Student: The site on this Streptomyces acyl carrier protein has exposed leucines and a methionine bordered by acidic side chains. How does a binder cover a greasy patch with negative charge so close by?

The target: MERQELVLIIEKALSEVLERPVSGLTEETALFDELQLTSLAVLGMLMSVEEATGISVDPEGLDIDDLRTLGSFADYVEAAIREEEIHKEEGTS

The starting binder: SFLELILEFLERIVERGGSRRERRRRRRLLERRKDALREKWREYREARRRGDKREAREILLAFKADLERAVEALRRID

Predicted structure:
Amino acid sequence: MERQELVLIIEKALSEVLERPVSGLTEETALFDELQLTSLAVLGMLMSVEEATGISVDPEGLDIDDLRTLGSFADYVEAAIREEEIHKEEGTS
Amino acid sequence: SFLELILEFLERIVERGGSRRERRRRRRLLERRKDALREKWREYREARRRGDKREAREILLAFKADLERAVEALRRID
């Protein structure tokens, strides 16, 4: 999955949980300070990302640093996608 | 952990201001709801550990609904 595609998916998820259009965000956009995202909205965002990607993103390891910006959250999701792909490959041994 | 982020969010609602009586009422409400939230989160983690993604999503939806109700109840205590 391309980084730009993931960022667009996250933007769409943010628009849904904030119930308003968001566009033109950057990876430096601060999720809490600029978008006033709550932990509840983060949960909704994760569920929307799962629907769009088909990849189950586990929030268990997610913390405040992962949610600081759109870019840090995208990093977390990319890591989750890579982890799922590695798990599939190891399951044949 | 994500559960800790959620609990910290609820703590901020409890301590957001108002009288000492109001904060004490919010505290008691949160304490009553914490056990149910932790149990639902445990169920979610177990479903994920089993690889049951459909069940995990259903439990997460239920967790979200419980959380929404807790937030609403806490915000009504002024």
């Amino acid at each position: 999955m391309e980084r730009q595609e993931l960022v667009l998916i996250i933007e769409k998820a943010l628009s849904e949980v904030l119930e308003r259009p968001v566009s033109g965000l950057t990876e430096e956009t601060a999720l809490f300070d600029e978008l006033q995202l709550t932990s509840l909205a983060v949960l909704g965002m994760l569920m929307s990302v799962e629907e769009a990607t088909g990849i189950s993103v586990d929030p268990e390891g997610l913390d405040i640093d992962d949610l600081r910006t759109l870019g840090s959250f995208a990093d977390y999701v990319e890591a989750a996608i890579r982890e799922e792909e590695i798990h599939k490959e190891e399951g044949t041994s | 952990s994500f559960l800790e982020l959620i609990l910290e969010f609820l703590e901020r609602i409890v301590e957001r201001g108002g009288s000492r009586r109001e904060r004490r009422r919010r505290r008691r409400l949160l304490e009553r709801r914490k056990d149910a939230l932790r149990e639902k989160w445990r169920e979610y983690r177990e479903a994920r550990r089993r690889g049951d993604k459909r069940e995990a999503r259903e439990i997460l939806l239920a967790f979200k609904a419980d959380l929404e109700r807790a937030v609403e109840a806490l915000r009504r205590i002024d």

Tutor: Nonpolar groups gain from burial, while carboxylates need water or a polar partner, so each swap has to be judged by its neighbors. The structures and binding effects here are a model's predictions, not measurements. Each candidate is compared with the baseline, the best design so far.

Student: What is predicted for binding with L5I+R57Y+L67F?

Tutor: Decline, a large one, with no dependable placement on the target. In the baseline, L5 on the binder's first helix makes a backbone hydrogen bond to target S39 and touches target D63 and I64. On the third helix, R57 pairs with target E50 and E51, and L67 meets target L40. Tyrosine cannot replace those salt bridges, but any of the swaps could be responsible.

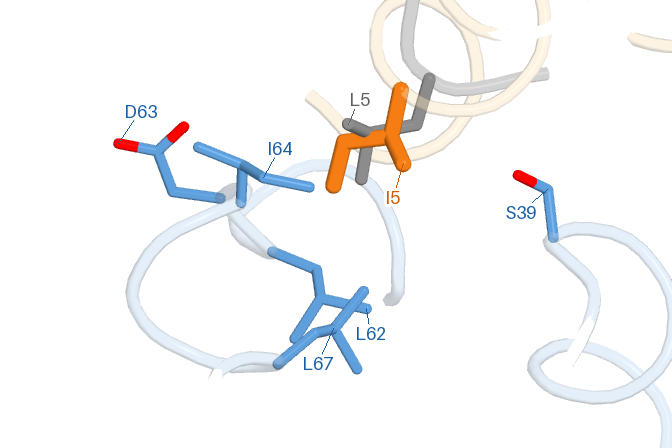
L5I near target S39, L62, D63, I64 and L67, with the old side chain gray, the new one orange and target residues blue. Here and below, any dashes link polar atoms that lie close in one sampled model; the text counts only contacts that most of the models share.

Student: Is F2M+R45M+E68Q bad news for binding?

Tutor: Yes, very bad in the prediction, which finds no reliable complex. The baseline's F2, on the first helix, lies against target V42, L43, P59 and L62. R45, on the second, forms a salt bridge with target E60, and E68, on the third, touches target L40. A ring and a charge pair go at once, so their costs cannot be separated.

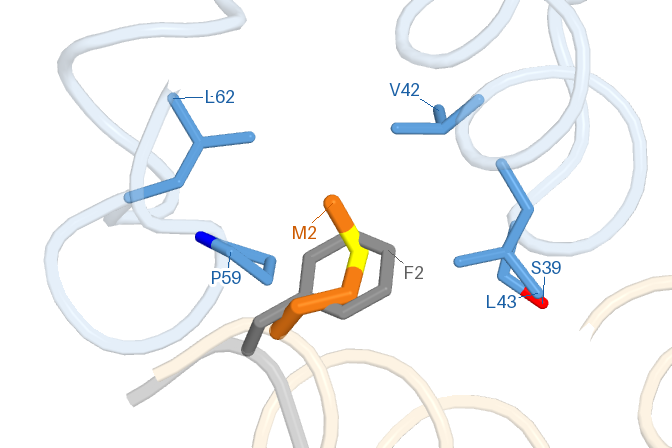
F2M with target S39, V42, L43, P59 and L62.

Student: Is binding worse or better with Y44I+L60P+L67Y?

Tutor: Far worse, the model says, and the binder's position becomes uncertain. Y44 on the second helix normally covers target P59, L60 on the third covers target L43 and M47, and L67 meets target L40. Proline tends to disrupt helices, making it a suspect, though it is not tested alone.

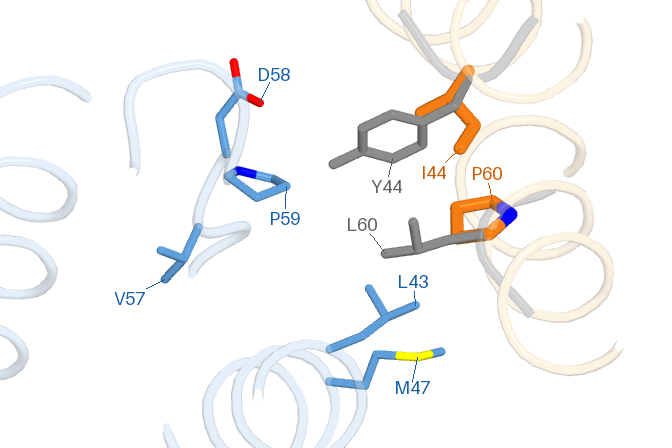
Y44I+L60P laid onto the baseline's pose, with target L43, M47, V57, D58 and P59.

Student: What is the forecast for E22A+K64Y+E68Q?

Tutor: Improvement. On the third helix, K64 reaches target L40 and L43, whereas Y64 extends to target G44 and M47 as well. Glycine has no side chain, which plausibly leaves room for a flat ring. Q68 lets go of target L40, position 22 on the second helix has no lasting contact either way, and binder F2 gains a backbone hydrogen bond to target E60. The credit cannot be divided, and all three swaps enter the baseline.

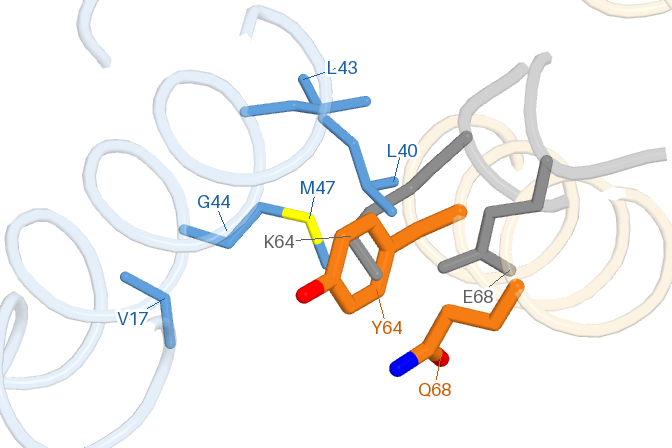
K64Y+E68Q with target V17, L40, L43, G44 and M47.

Student: Does R57F+L61D+Y64F spell trouble?

Tutor: Yes, predicted binding falls sharply and no convincing arrangement remains. R57 can no longer pair with target E50 or hydrogen-bond to the backbone of target M47. L61, also on the third helix, trades a greasy contact with that methionine for a charge. With those changes present, we learn little about Y64's hydroxyl.

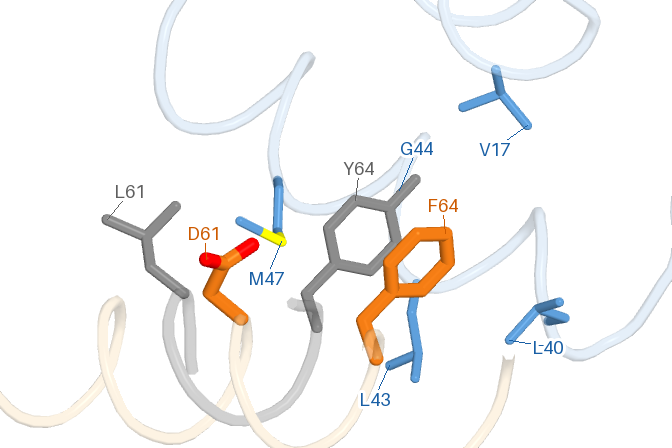
Y64F+L61D with target V17, L40, L43, G44 and M47.

Student: Worse or better with F2Y+W41R+R57I?

Tutor: Much worse by prediction, with no trustworthy docking. W41 on the second helix rests against target P59 and hydrogen-bonds to target E60, and arginine would lack its broad ring. Isoleucine removes R57's charge, while tyrosine adds a polar group where F2 meets target V42 and L43. Each could contribute.

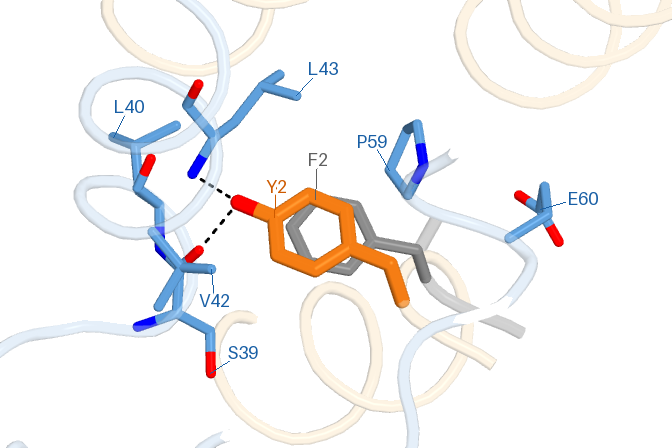
F2Y with target S39, L40, V42, L43, P59 and E60.

Student: Give me a word for S1K+L60Y+Y64M.

Tutor: Decline, predicted to be steep, and the model cannot settle on a complex. S1, at the binder's tip, only grazes target E60. L60 and Y64 share target L43 and M47, so enlarging one while removing the other's ring may spoil their joint fit.

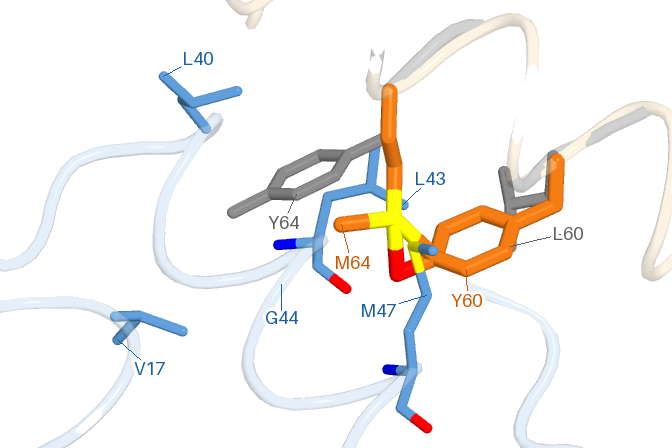
Y64M+L60Y laid onto the baseline's pose, with target V17, L40, L43, G44 and M47.

Student: Is Y64I alone bad news?

Tutor: No, neither good nor bad: predicted binding is about the same. Isoleucine keeps only target L43 from tyrosine's footprint. However, binder I6 now reaches target L43, R57 leans on target M47, and R48 hydrogen-bonds to the backbone of target S56. Those gains may compensate, so a ring appears dispensable here. The baseline keeps Y64.

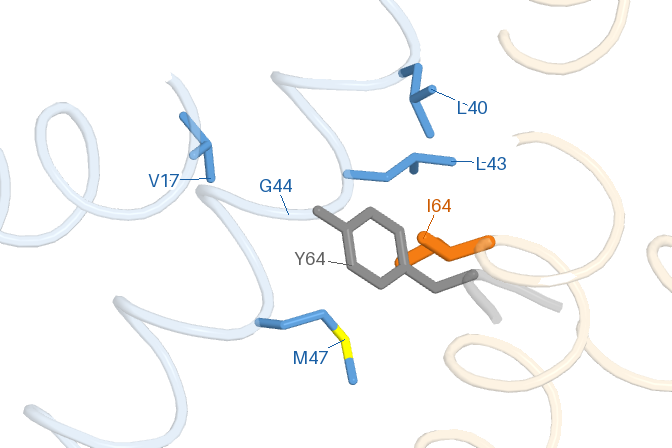
Y64I with target V17, L40, L43, G44 and M47.

Student: And is Y64N worse or better?

Tutor: Far worse in the model, with no secure placement. Asparagine offers a short polar amide to the leucines and methionine that tyrosine covers. Since isoleucine is tolerated, I infer that this position needs nonpolar bulk.

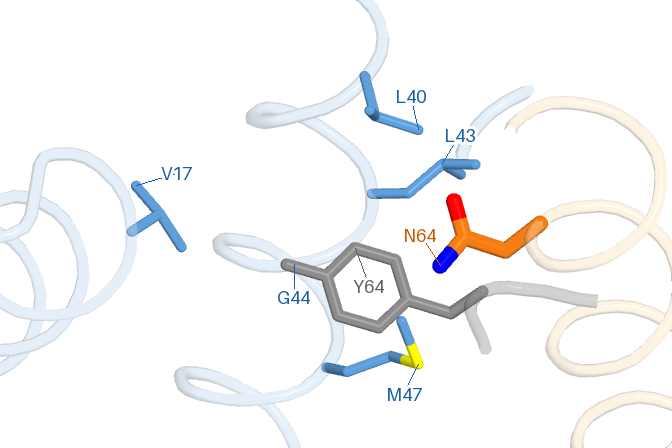
Y64N with target V17, L40, L43, G44 and M47.

Student: How would you sum up S1T+F9L+L61I?

Tutor: Decline, and the computed drop is large. F9 on the first helix covers target T38 and L40, but leucine only brushes the latter. Binder L5 also loses its hydrogen bond to target S39. T1 and I61 keep their predecessors' contacts with target E60 and M47, respectively, which points toward the missing ring without proving it.

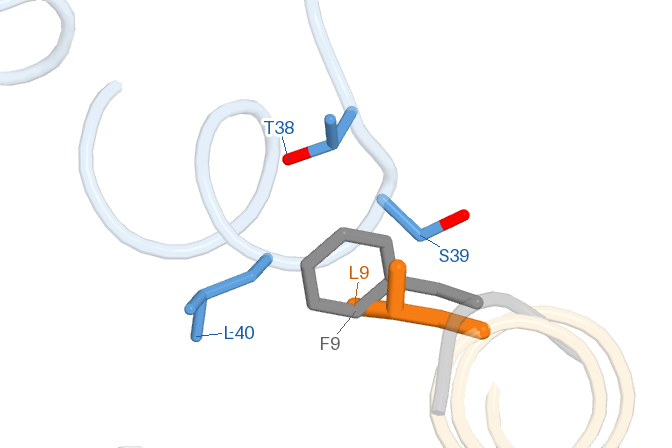
F9L with target T38, S39 and L40.

Student: Is L67A bad news for the binder?

Tutor: No, it is very good news for predicted binding. Alanine still touches target L40, as leucine does, while binder I6 gains contact with target L40 and W41 with target L43. The smaller side chain probably lets its neighbors settle closer to the target. L67A joins the baseline.

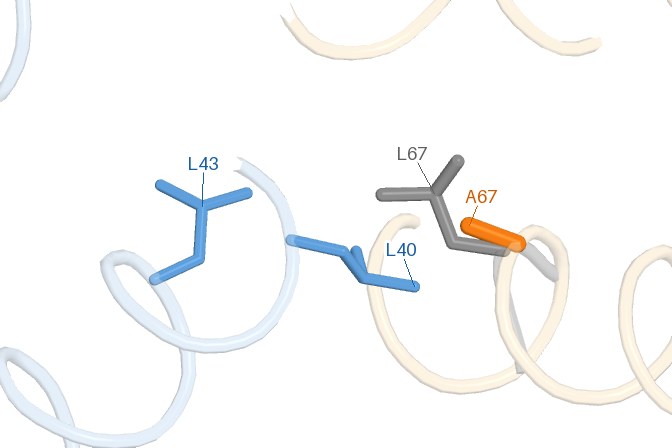
L67A with target L40 and L43.

Student: Which way does F2Y+R48A+K53D go, worse or better?

Tutor: Much worse, as modelled. R48 on the second helix hydrogen-bonds to target S56 and pairs with target D58, and alanine does neither. D53 on the third helix loses lysine's faint contact with target E84, and binder W41 leaves target L43. Y2 gains hydrogen bonds to the backbone of target S39 and L40, and Y44 gains one to target D58, but extra hydrogen bonds do not guarantee a net gain.

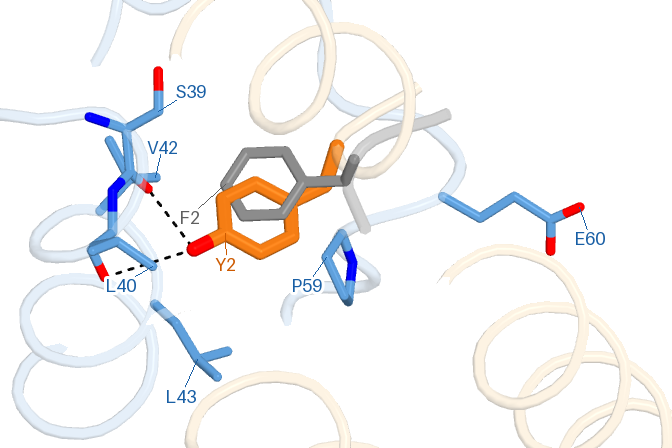
F2Y with target S39, L40, V42, L43, P59 and E60.

Student: A verdict on L60F?

Tutor: Decline, a large predicted one. Phenylalanine keeps target L43 and M47 and adds target P59, and binder R48 gains a hydrogen bond to the backbone of target S56. Yet W41 loses target L43, and R57 loses its hydrogen bond to the backbone of target M47. The larger ring seems to crowd its neighbors out of place.

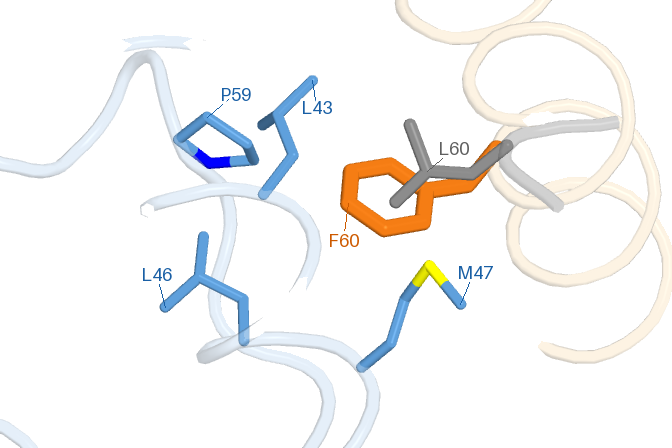
L60F with target L43, L46, M47 and P59.

Student: Is R45L+Y64L+A67S unwelcome news?

Tutor: Yes, binding is expected to be far weaker. L45 still touches target E60 but lacks the salt bridge R45 now makes with target D58. L64 keeps target L40 and L43 while giving up G44 and M47, and S67 brings a polar hydroxyl beside target L40. Binder W41 and R57 lose the same contacts as with L60F. No single cause stands out.

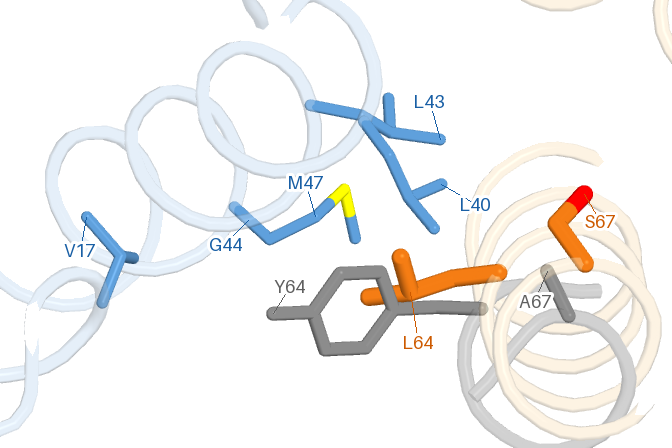
Y64L+A67S with target V17, L40, L43, G44 and M47.

Student: Is binding worse or better with L5R+R48N+Y64I?

Tutor: Far worse in the prediction, which offers no credible complex. Arginine introduces a long charged chain where L5 sits by target S39, and asparagine cannot reproduce R48's salt bridge to target D58. Y64I alone is about neutral on the earlier baseline, so I suspect the other swaps, though the background now differs.

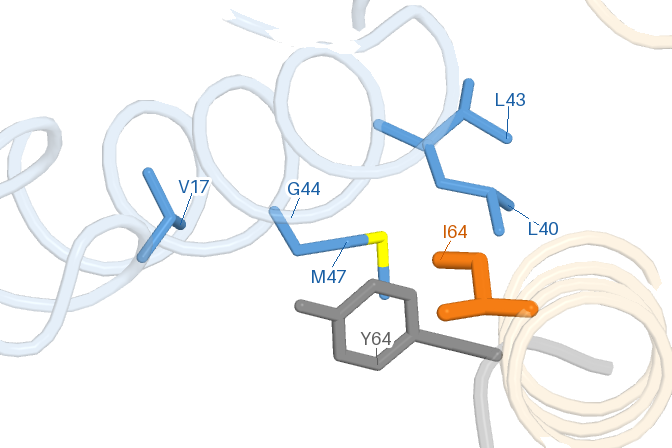
Y64I with target V17, L40, L43, G44 and M47.

Student: What verdict fits I6V+R48A+Y64S?

Tutor: Decline, modelled as severe, with the binding position unresolved. Valine shortens I6, which spans target S39, L40 and L43 from the first helix. Alanine removes R48's charge, and serine replaces Y64's ring with a small polar group. That fits a need for nonpolar bulk at 64 without isolating it.

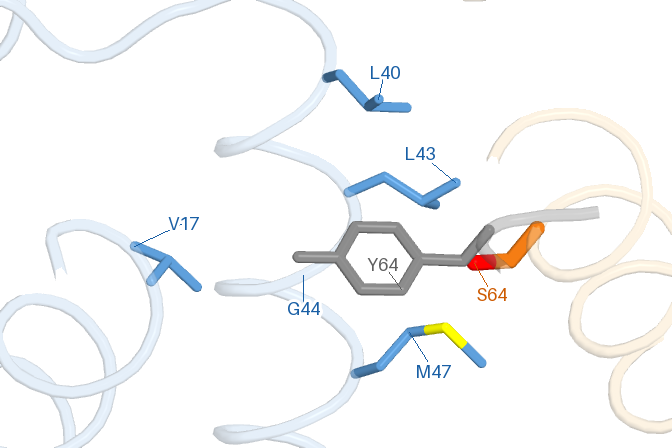
Y64S with target V17, L40, L43, G44 and M47.

Student: Is R45E bad news?

Tutor: Yes, predicted binding is worse. Arginine pairs with target D58 and rests against target E60. Glutamate loses the pairing and puts a negative charge close to target E60, so lost attraction and added repulsion probably both count.

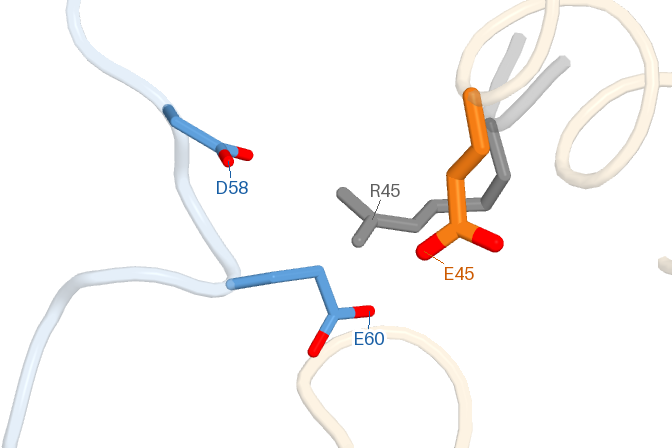
R45E with target D58 and E60.

Student: Worse or better with F2Y+R57A+A67L?

Tutor: Much worse, the model predicts. Y2 adds a hydrogen bond to the backbone of target S39, but A57 gives up the salt bridges to target E50 and E51 and the hydrogen bond to target M47. With leucine back at 67, binder I6 loses target L40 and W41 loses target L43. Those are the very contacts L67A brings, supporting the crowding explanation, though the swaps share the blame.

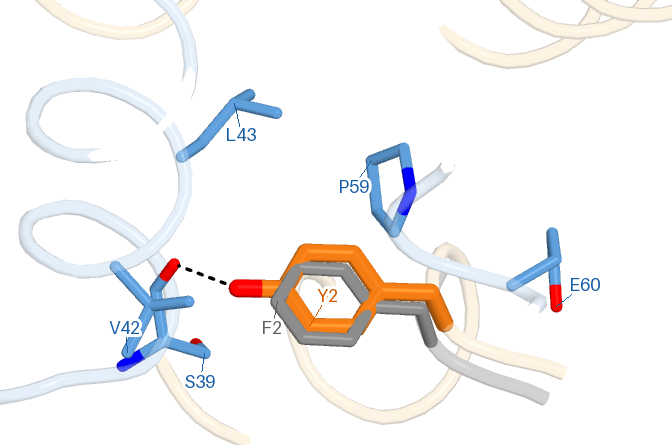
F2Y with target S39, V42, L43, P59 and E60.

Student: And F63R?

Tutor: Decline, predicted to be large, with no dependable fit to the target. F63 on the third helix lies against target L43. Arginine would put a charge against that leucine, which is probably costly even on an acidic protein.

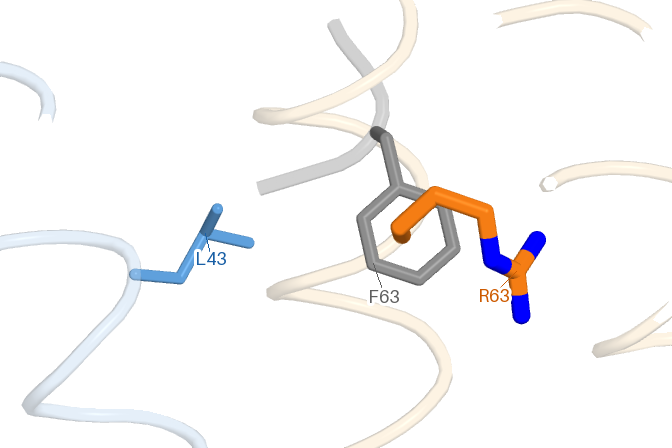
F63R with target L43.

Student: Which design comes out best overall?

Tutor: The one carrying E22A+K64Y+L67A+E68Q. Its interface is confidently modelled, and it is predicted to bind far better than the starting binder.

Its sequence: SFLELILEFLERIVERGGSRRARRRRRRLLERRKDALREKWREYREARRRGDKREAREILLAFYADAQRAVEALRRID

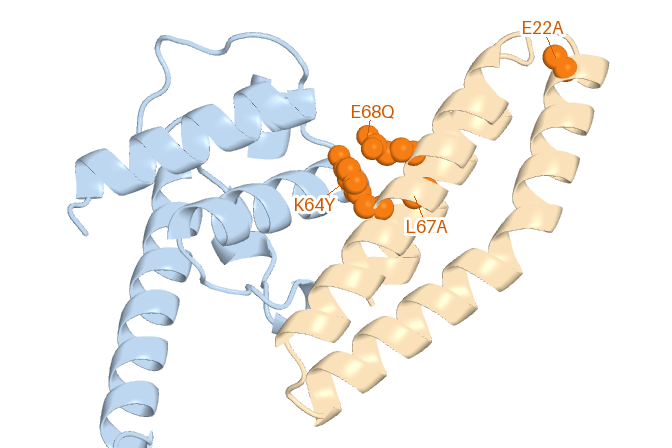
The whole final complex, with the target pale blue, the binder pale orange and side chains that differ from the start as orange spheres.

Student: So what does this target want from a binder?

Tutor: The predictions favor a closely fitted nonpolar surface over target L40, L43, M47 and P59. Binder F2, I6, F9, W41, Y44, L60, L61, F63 and Y64 supply it, though many are only tested in combination. Size matters by position: alanine is preferred to leucine at 67, leucine to phenylalanine at 60, and tyrosine or isoleucine to asparagine at 64.

Around that surface, they favor positive side chains facing the acids, with binder R45 and R48 at target D58, and R57 at target E50 and E51. The evidence is most direct at 45. What they discourage is negative charge beside target E60, charged or small polar groups against the greasy center, and extra bulk that adds a contact while displacing its neighbors.